Side-chain substitutions in a minibinder against a bacterial acyltransferase

The target was a bacterial acyltransferase with this sequence: MTLLNVFQNFSGTFAIGIRYILLKTLLKSCGDNISVHKNVVLLGLDNLEIGDNVSIHPFCYIDGTGGLVIGKDVSIAHSSTILTTEHLYSDLNIPIKDQGIKNIPTVLKDDIWIACGVRILAGSHLSNGTIIAAGAVVKGYIKPNSIYGGIPAKFLKDR

The starting minibinder had this sequence: SPLGFSPELNADPMKIARQTMEKGVNEVFNEPAYAGMSKDEKVAYLRENVNIFLSILQALGVFDDEDVAELRAFFEAKVEEALAQ

Predicted complex (target, then binder):
């Protein structure tokens, strides 16, 4: 548990300021104008890169353990999840919980809107200008300037 | 001169703290959510938040006594500016 996690429940402008100061020292790369709201869980900070003008809204779970890049101008609405690891599971002689973890980097490029309740699974690649509709489960490649939704997320339309 | 290569310029906690204080003062004096507070209530509210803010960052070793004194003076100057309108 990082010092950042100790203060994750504080709200308000000064709480955002404390989190931002800590993020500047803890993240692998930290841009300008970052707003991390209360009740956000951030993991794997030393493998997490966040660009400029990023907002992460309450109750998000952001796991950078396996490598996470978030570009600039990204908004992540409340209760969304970004993963960068998966359990290994292929050995039928070992319980899944005991097979270990695989690191699988996830990439969010620039100008992205992640609506609320979205799950971005490990290894996903969200191209510039993408919108993910609320409640979607994303796995894989999301093409530029497009809107995806559903479970699993499918192309809905161009922007 | 290699003056343009220092990454520490983006990690300057004093700069971020001053920006946070300026934003907080502007928010409390200018946003509708605080319109029901008197000027005295606004100042007291801001001082309470700044005291907590500086205490936490000092306890974490981010700021020493000189840093805290400088930031408190900056904060009080911003409050005086806001009161003068």
């Amino acid at each position: 548990m990082t010092l950042l996690n100790v203060f994750q429940n504080f709200s308000g402008t000064f709480a955002i300021g404390i989190r931002y100061i800590l993020l500047k020292t803890l993240l692998k790369s930290c841009g300008d104008n970052i707003s991390v709201h209360k009740n956000v869980v951030l993991l794997g900070l030393d493998n997490l890169e966040i660009g400029d003008n990023v907002s992460i809204h309450p109750f998000c779970y952001i796991d950078g353990t396996g490598g996470l890049v978030i570009g600039k101008d990204v908004s992540i609405a409340h209760s969304s999840t970004i993963l960068t690891t998966e359990h290994l599971y292929s050995d039928l002689n070992i319980p899944i919980k005991d097979q270990g973890i695989k690191n699988i980097p996830t990439v969010l490029k620039d100008d992205i809107w992640i609506a609320c309740g979205v799950r971005i699974l490990a290894g996903s690649h969200l191209s510039n200008g993408t919108i993910i509709a609320a409640g979607a489960v994303v796995k894989g490649y999301i093409k530029p300037n497009s809107i995806y939704g559903g479970i699993p997320a499918k192309f809905l339309k161009d922007r | 001169s290699p003056l343009g290569f220092s990454p520490e310029l983006n990690a300057d906690p004093m700069k971020i703290a001053r920006q946070t204080m300026e934003k907080g003062v502007n928010e409390v004096f200018n946003e509708p959510a605080y319109a029901g507070m008197s000027k005295d209530e606004k100042v007291a509210y801001l001082r309470e938040n700044v005291n907590i803010f500086l205490s936490i960052l000092q306890a974490l070793g981010v700021f020493d006594d000189e840093d805290v004194a400088e930031l408190r003076a900056f904060f009080e100057a911003k409050v005086e500016e806001a009161l003068a309108q």

All structures and binding changes described here were computed predictions, not measurements.

The first trial made the substitution D12E in helix 1 of the binder, where Asp12 had no steady contact with the target. After D12E, the binder was predicted to hold on more tightly than the starting design, and it became the running best. Glu12 lay against the target's Lys24 and formed a salt bridge with it. The extra methylene probably let the carboxylate reach the lysine, a benefit that seemed to outweigh the like charge of the target's Asp32 nearby.

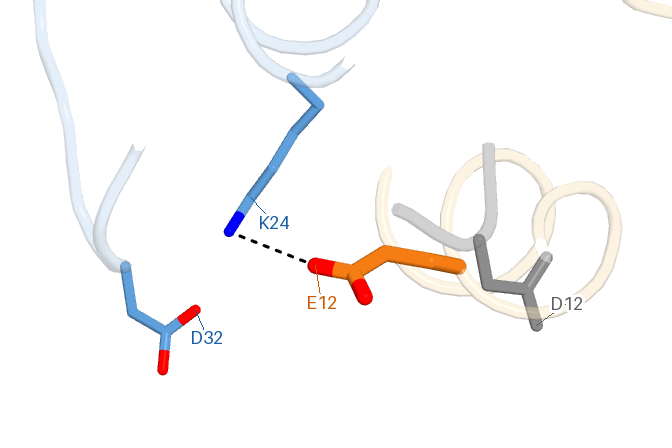
D12E is shown with the old side chain in gray, the new one in orange, and the target's Lys24 and Asp32 in blue. These views use one predicted model apiece and draw its polar contacts as dashes; some don't hold up in repeat predictions, and the text doesn't count them.

Trial 2 paired L46W with I56R in helix 2. Leu46 had no consistent target partner, while Ile56 rested against the target's Phe7 and Ile18. The pair was predicted to be highly unfavorable to binding and was dropped. The variant could not be placed reliably on the target, so its contacts were unknown. A charged arginine would plausibly be costly to bury among nonpolar side chains, although the bulky tryptophan may also have contributed.

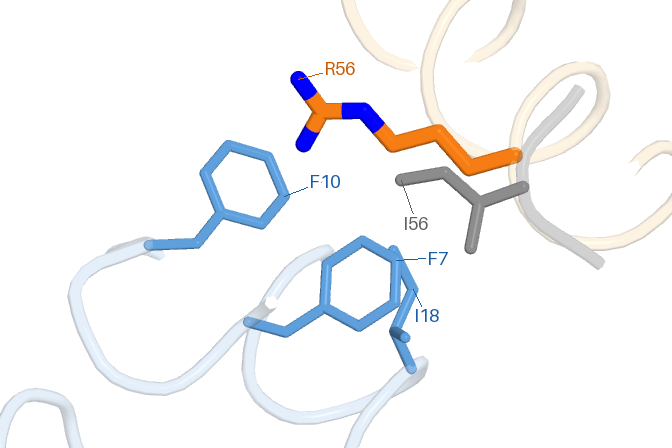
I56R is shown with the target's Phe7, Phe10 and Ile18.

Trial 3 tested M21I in helix 1, where Met21 only grazed the target's Phe14. With M21I, the binder was computed to grip the target about the same, and the running best kept its methionine. Ile21 was just as marginal a neighbor of Phe14, which suggested that this position contributed little with either nonpolar residue.

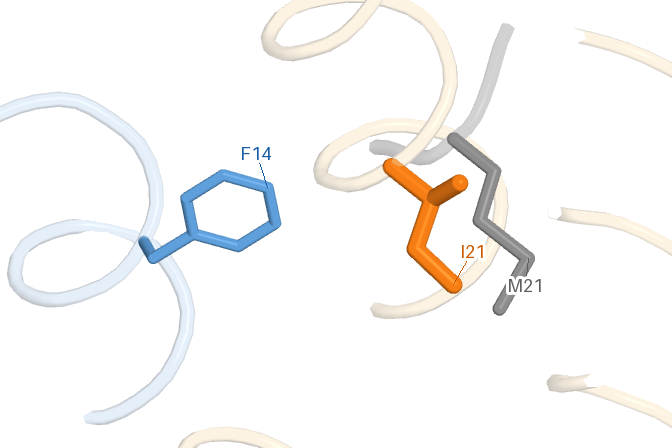
M21I is shown with the target's Phe14.

Trial 4 combined E27L and F53V. Glu27 in helix 1 hydrogen-bonded to the target's Thr13, and Phe53 in helix 2 lay across the target's Phe14 and Ile18. With both in place, the binder was predicted to underperform the running best by a wide margin, and neither was kept. No dependable bound arrangement emerged. A leucine side chain cannot form the hydrogen bond, and valine covers much less surface than a phenyl ring, so either loss could have been responsible.

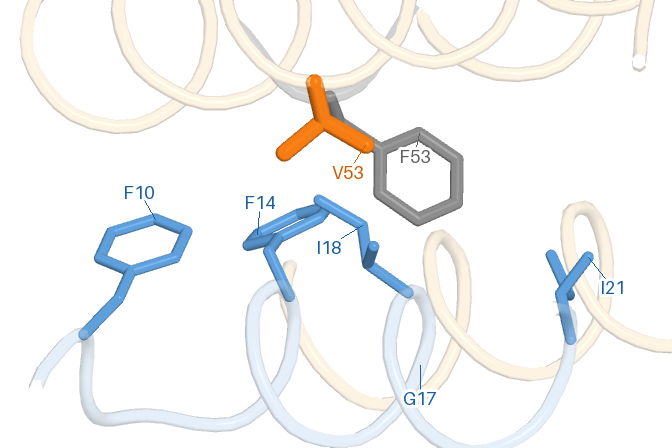
F53V, laid onto the earlier design's pose, is shown with the target's Phe10, Phe14, Gly17, Ile18 and Ile21.

Trial 5 introduced F5Y and L57Y. Phe5, in a binder loop, touched the target's Thr25, and Leu57 in helix 2 sat against the target's Ile18 and Ile21. Together the two tyrosines weakened predicted binding and were discarded. The binder's position became uncertain. One reasonable reading was that a large ring with a polar hydroxyl fitted poorly against two isoleucines, but the substitutions were not tested apart.

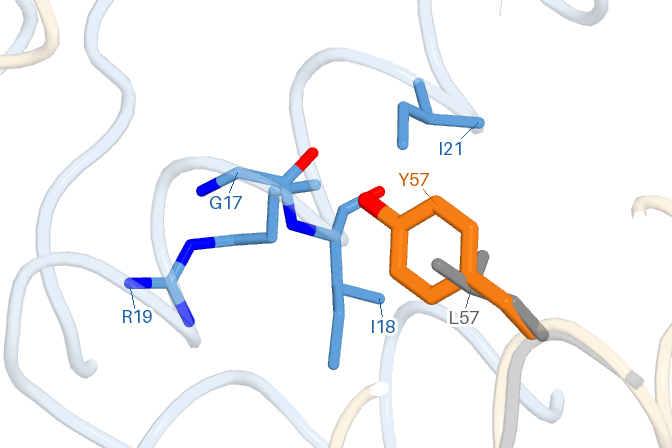
L57Y, laid onto the earlier design's pose, is shown with the target's Gly17, Ile18, Arg19 and Ile21.

Trial 6 made F5L alone, replacing the loop ring that touched the target's Thr25. After F5L, the binder was expected to hold on about as tightly as the running best, which stayed unchanged. Leu5 made no lasting contact, while the binder's Val62 settled against the target's Ile21. The ring's contact thus seemed dispensable, or else was offset by the new one.

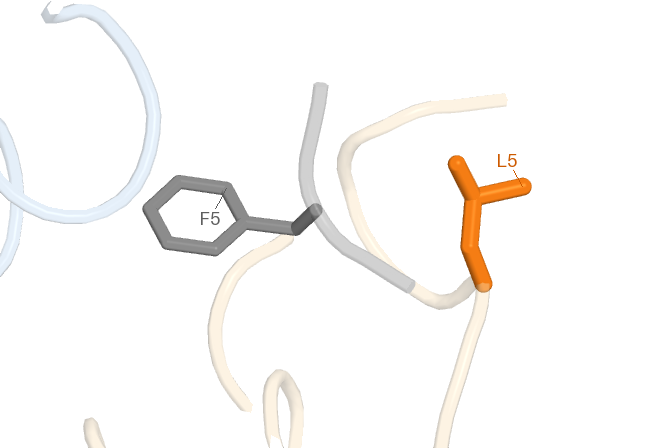
F5L is shown with the old binder laid onto the new pose and no target residue near enough to draw.

Trial 7 brought together N49E and A69K. Asn49 in helix 2 leaned on the target's Phe14, and Ala69 in helix 3 had no regular contact with the target. The pair was predicted to be strongly favorable to binding, and both entered the running best. Glu49 still met Phe14, and Lys69 found no steady partner. Elsewhere, the binder's Val62 gained contact with the target's Ile21, and its Leu60 lost contact with the target's Leu22. These shifts did not explain so large a gain. Glutamate favors a helix more than asparagine does and may have steadied helix 2, but neither substitution could be credited alone.

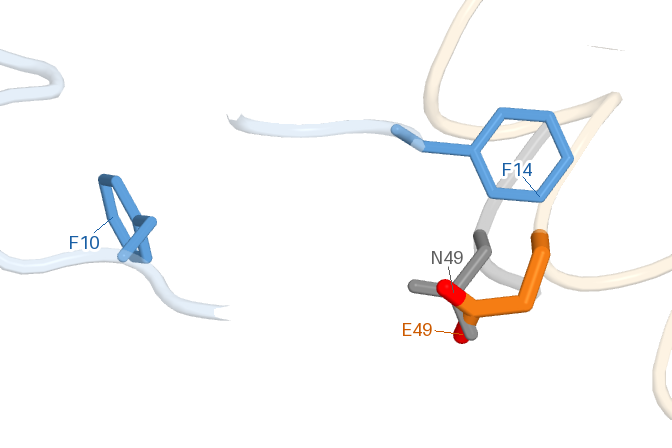
N49E is shown with the target's Phe10 and Phe14.

Trial 8 placed I16L and E27Y in helix 1. Ile16 nestled among the target's Tyr20, Ile21 and Lys24, and Glu27 made the hydrogen bond to the target's Thr13. With these substitutions, the binder's predicted grip was far worse, and they were rejected. There was no trustworthy complex to inspect. Leucine matches isoleucine in size but branches one carbon farther out, which may have spoiled a close fit. Losing Glu27, as in trial 4, was another possible cause.

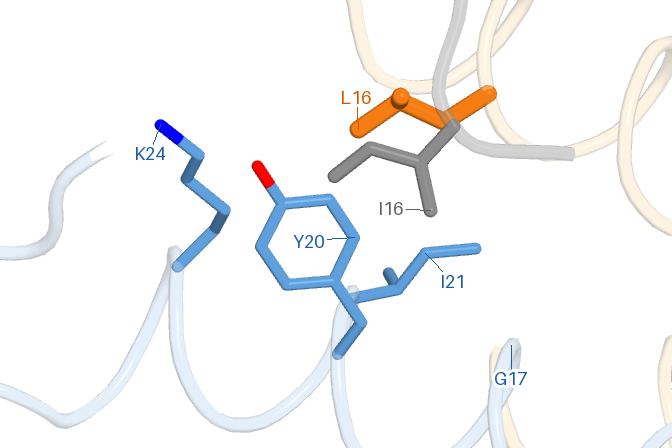
I16L is shown with the target's Gly17, Tyr20, Ile21 and Lys24.

Trial 9 made E49I and L57K in helix 2, where Glu49 contacted the target's Phe14 and Leu57 its Ile18 and Ile21. With both in place, the binder fell far short of the running best in predicted binding and was set aside. How it would sit on the target was unresolved. Lysine probably put a charge against a nonpolar surface, and the beta-branched isoleucine may have suited position 49 less well than glutamate.

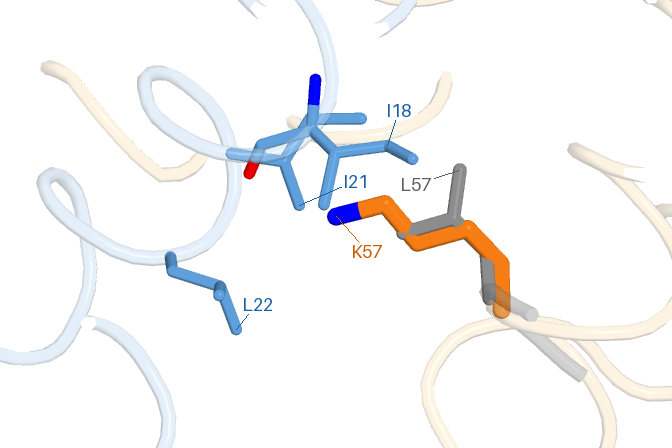
L57K, laid onto the earlier design's pose, is shown with the target's Ile18, Ile21 and Leu22.

Trial 10 tested E49V and I56V, changing the same neighbor of the target's Phe14 and the isoleucine that met its Phe7 and Ile18. The two valines sharply weakened predicted binding and were not retained. Again the binder had no reliable placement. Val56 may have been too short to fill its site. Alternatively, Glu49 may have mattered in itself, since both variants that replaced it fared badly, though each carried a second substitution.

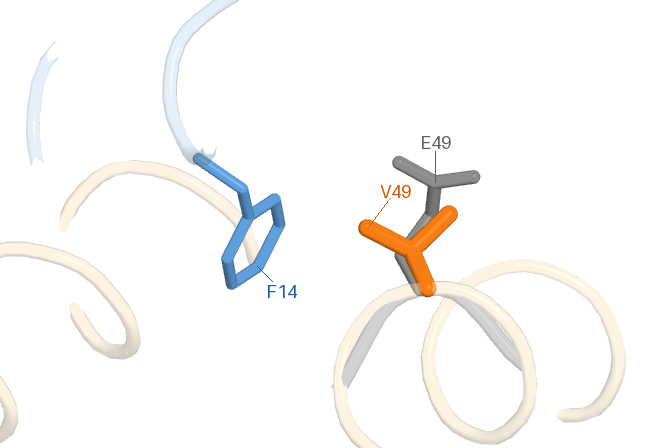
E49V, laid onto the earlier design's pose, is shown with the target's Phe14.

Trial 11 made the single substitution F53Y. Phe53 covered the target's Phe14, Gly17 and Ile18. After F53Y, the binder was predicted to hold on more loosely than the running best, so phenylalanine stayed. Tyr53 kept Phe14 and Ile18 but lost Gly17, and the binder's Lys23 left the target's Thr13 to hydrogen-bond with its Asn33. Because only a hydroxyl had been added, the likely reason was that this patch offered that group too little room or no polar partner.

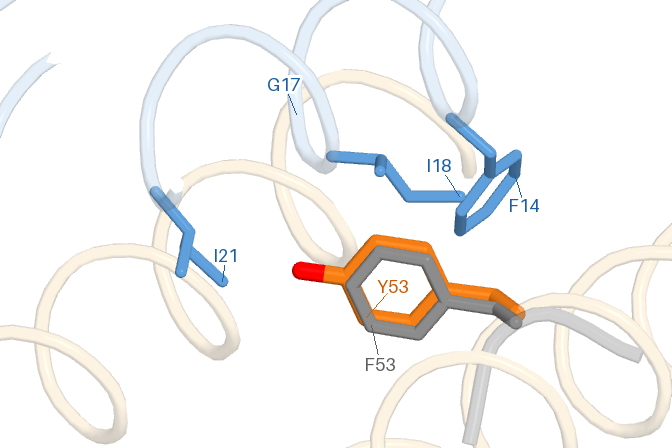
F53Y is shown with the target's Phe14, Gly17, Ile18 and Ile21.

Trial 12 combined L46W and V50M in helix 2. Leu46 brushed the target's Phe14, and Val50 sat firmly against it. In the prediction this pair was very unfavorable to binding, and the running best was unchanged. Trp46 now pressed on Phe14 while Met50 hardly reached it, and the binder's Lys15 gained a salt bridge to the target's Asp32. The larger side chains may have disturbed the fit around Phe14, though the contacts did not account for the size of the loss. New contacts evidently did not guarantee a better prediction.

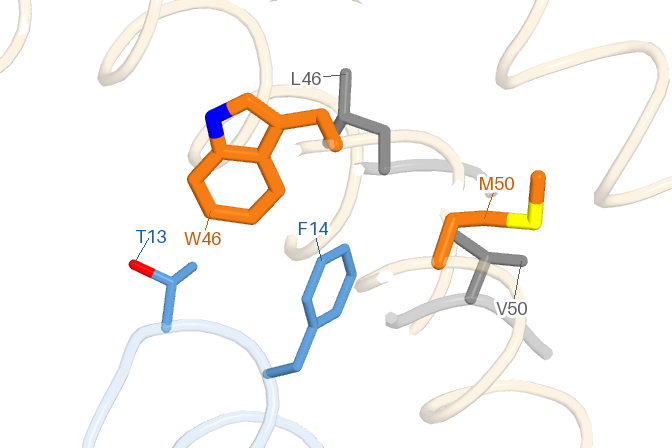
L46W and V50M are shown with the target's Thr13 and Phe14.

Trial 13 joined F5Q with I16L. Phe5 at this stage touched the target's Ile21 and Thr25, and Ile16 its Tyr20, Ile21 and Lys24. With the pair, the binder was computed to grip much worse, and neither was carried forward. Its bound position was left in doubt. I16L had now appeared in two large losses, which cast suspicion on it, but a polar glutamine beside Ile21 could also have been harmful.

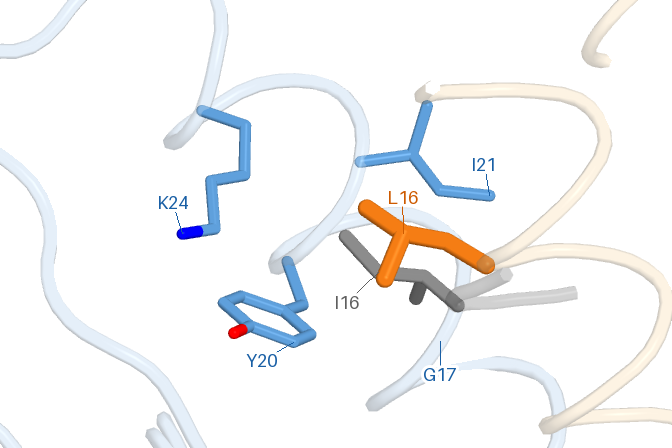
I16L is shown among the target's Gly17, Tyr20, Ile21 and Lys24.

Trial 14 introduced P13L and V62L. Pro13 in helix 1 only skimmed the target's Ile21, while Val62, in a loop, rested on that residue. With both in place, the binder was predicted to outbind the running best and replaced it. Leu13 lay against the target's Ile21, Lys24 and Thr25, whereas Leu62 made only glancing contact with its Ile21, Leu22 and Thr25. The binder's Lys15 also formed a salt bridge with the target's Asp32. The added packing at position 13 was a plausible source of the gain, though the trial did not isolate it.

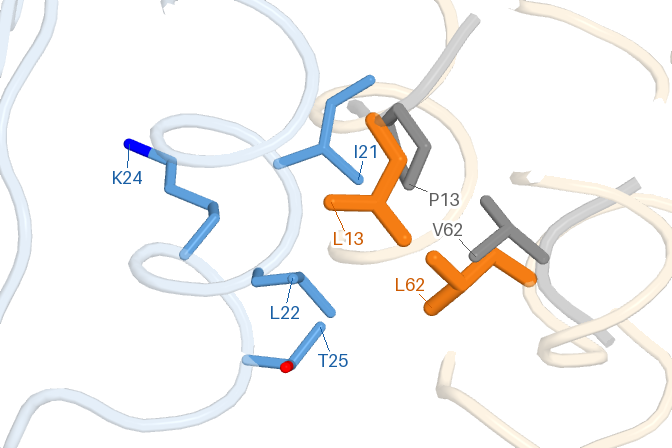
P13L and V62L are shown with the target's Ile21, Leu22, Lys24 and Thr25.

Trial 15 made L62V and R72E. Leu62 lightly touched the target's Ile21, Leu22 and Thr25, and Arg72 in helix 3 had no persistent target contact. The reversion and the charge reversal together left predicted binding about as it was, so Leu62 and Arg72 remained. Val62 just grazed Ile21, and Glu72 did not engage the target. Unless the two effects had cancelled, this suggested that the previous gain owed more to Leu13 than to Leu62.

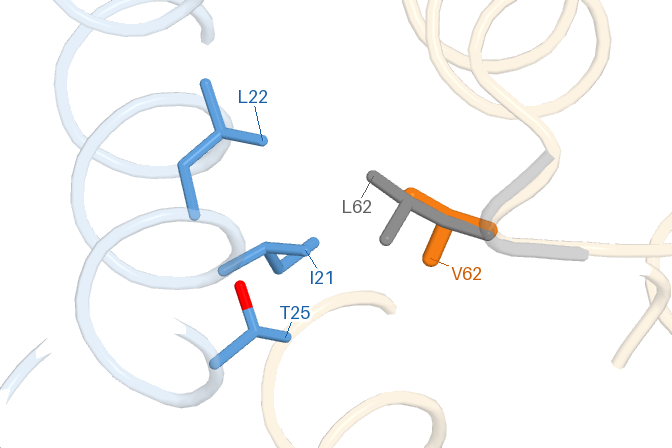
L62V is shown with the target's Ile21, Leu22 and Thr25.

Trial 16 tested K23Q in helix 1, where Lys23 lay against the target's Thr13. After K23Q, the binder was predicted to hold on about as tightly as the running best, and the substitution was not adopted. Gln23 scarcely met Thr13, and the salt bridge from the binder's Lys15 to the target's Asp32 disappeared. Neither interaction therefore seemed to contribute much.

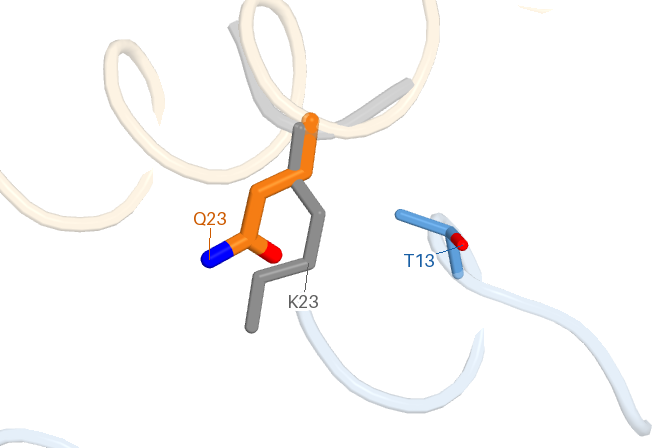
K23Q is shown with the target's Thr13.

The best design overall came from trial 14 and carried D12E, P13L, N49E, V62L and A69K. Its interface was modelled with confidence, and it was predicted to bind far better than the start. Its sequence was: SPLGFSPELNAELMKIARQTMEKGVNEVFNEPAYAGMSKDEKVAYLREEVNIFLSILQALGLFDDEDVKELRAFFEAKVEEALAQ

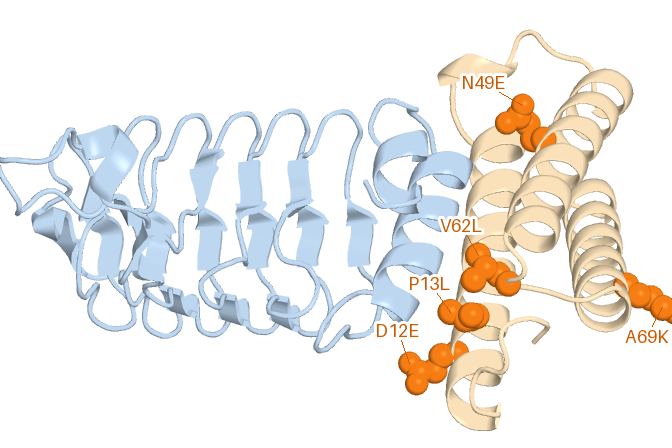
The final complex is shown with the target in pale blue, the binder in pale orange, and side chains that differ from the start as orange spheres.

The predictions favored a binder that covered the target's nonpolar helical surface, especially Phe14, Ile18 and Ile21, with closely fitted hydrophobic side chains. In the binder's helix 2, that meant phenylalanine at 53, with the aliphatic Val50, Ile56 and Leu57 around it and the untested Leu60 reaching the target's Leu3 and Phe7. In helix 1, it meant Leu13 and Ile16 against the target's Ile21 and Lys24. Polar residues completed the interface: Glu12 was long enough to pair with the target's Lys24, Glu27 hydrogen-bonded to its Thr13, and Glu49, which arrived together with Lys69, flanked its Phe14. Binder positions 5, 21, 23 and 62 each tolerated a modest substitution.

The clearest thing to avoid, according to the predictions, was a hydroxyl on the binder's ring at 53. The other warnings came from paired substitutions and were less certain: charge at 56 or 57, tyrosine at 57, smaller residues at 53 or 56, extra bulk at 46 and 50, altered branching at 16, and replacement of the glutamates at 27 or 49.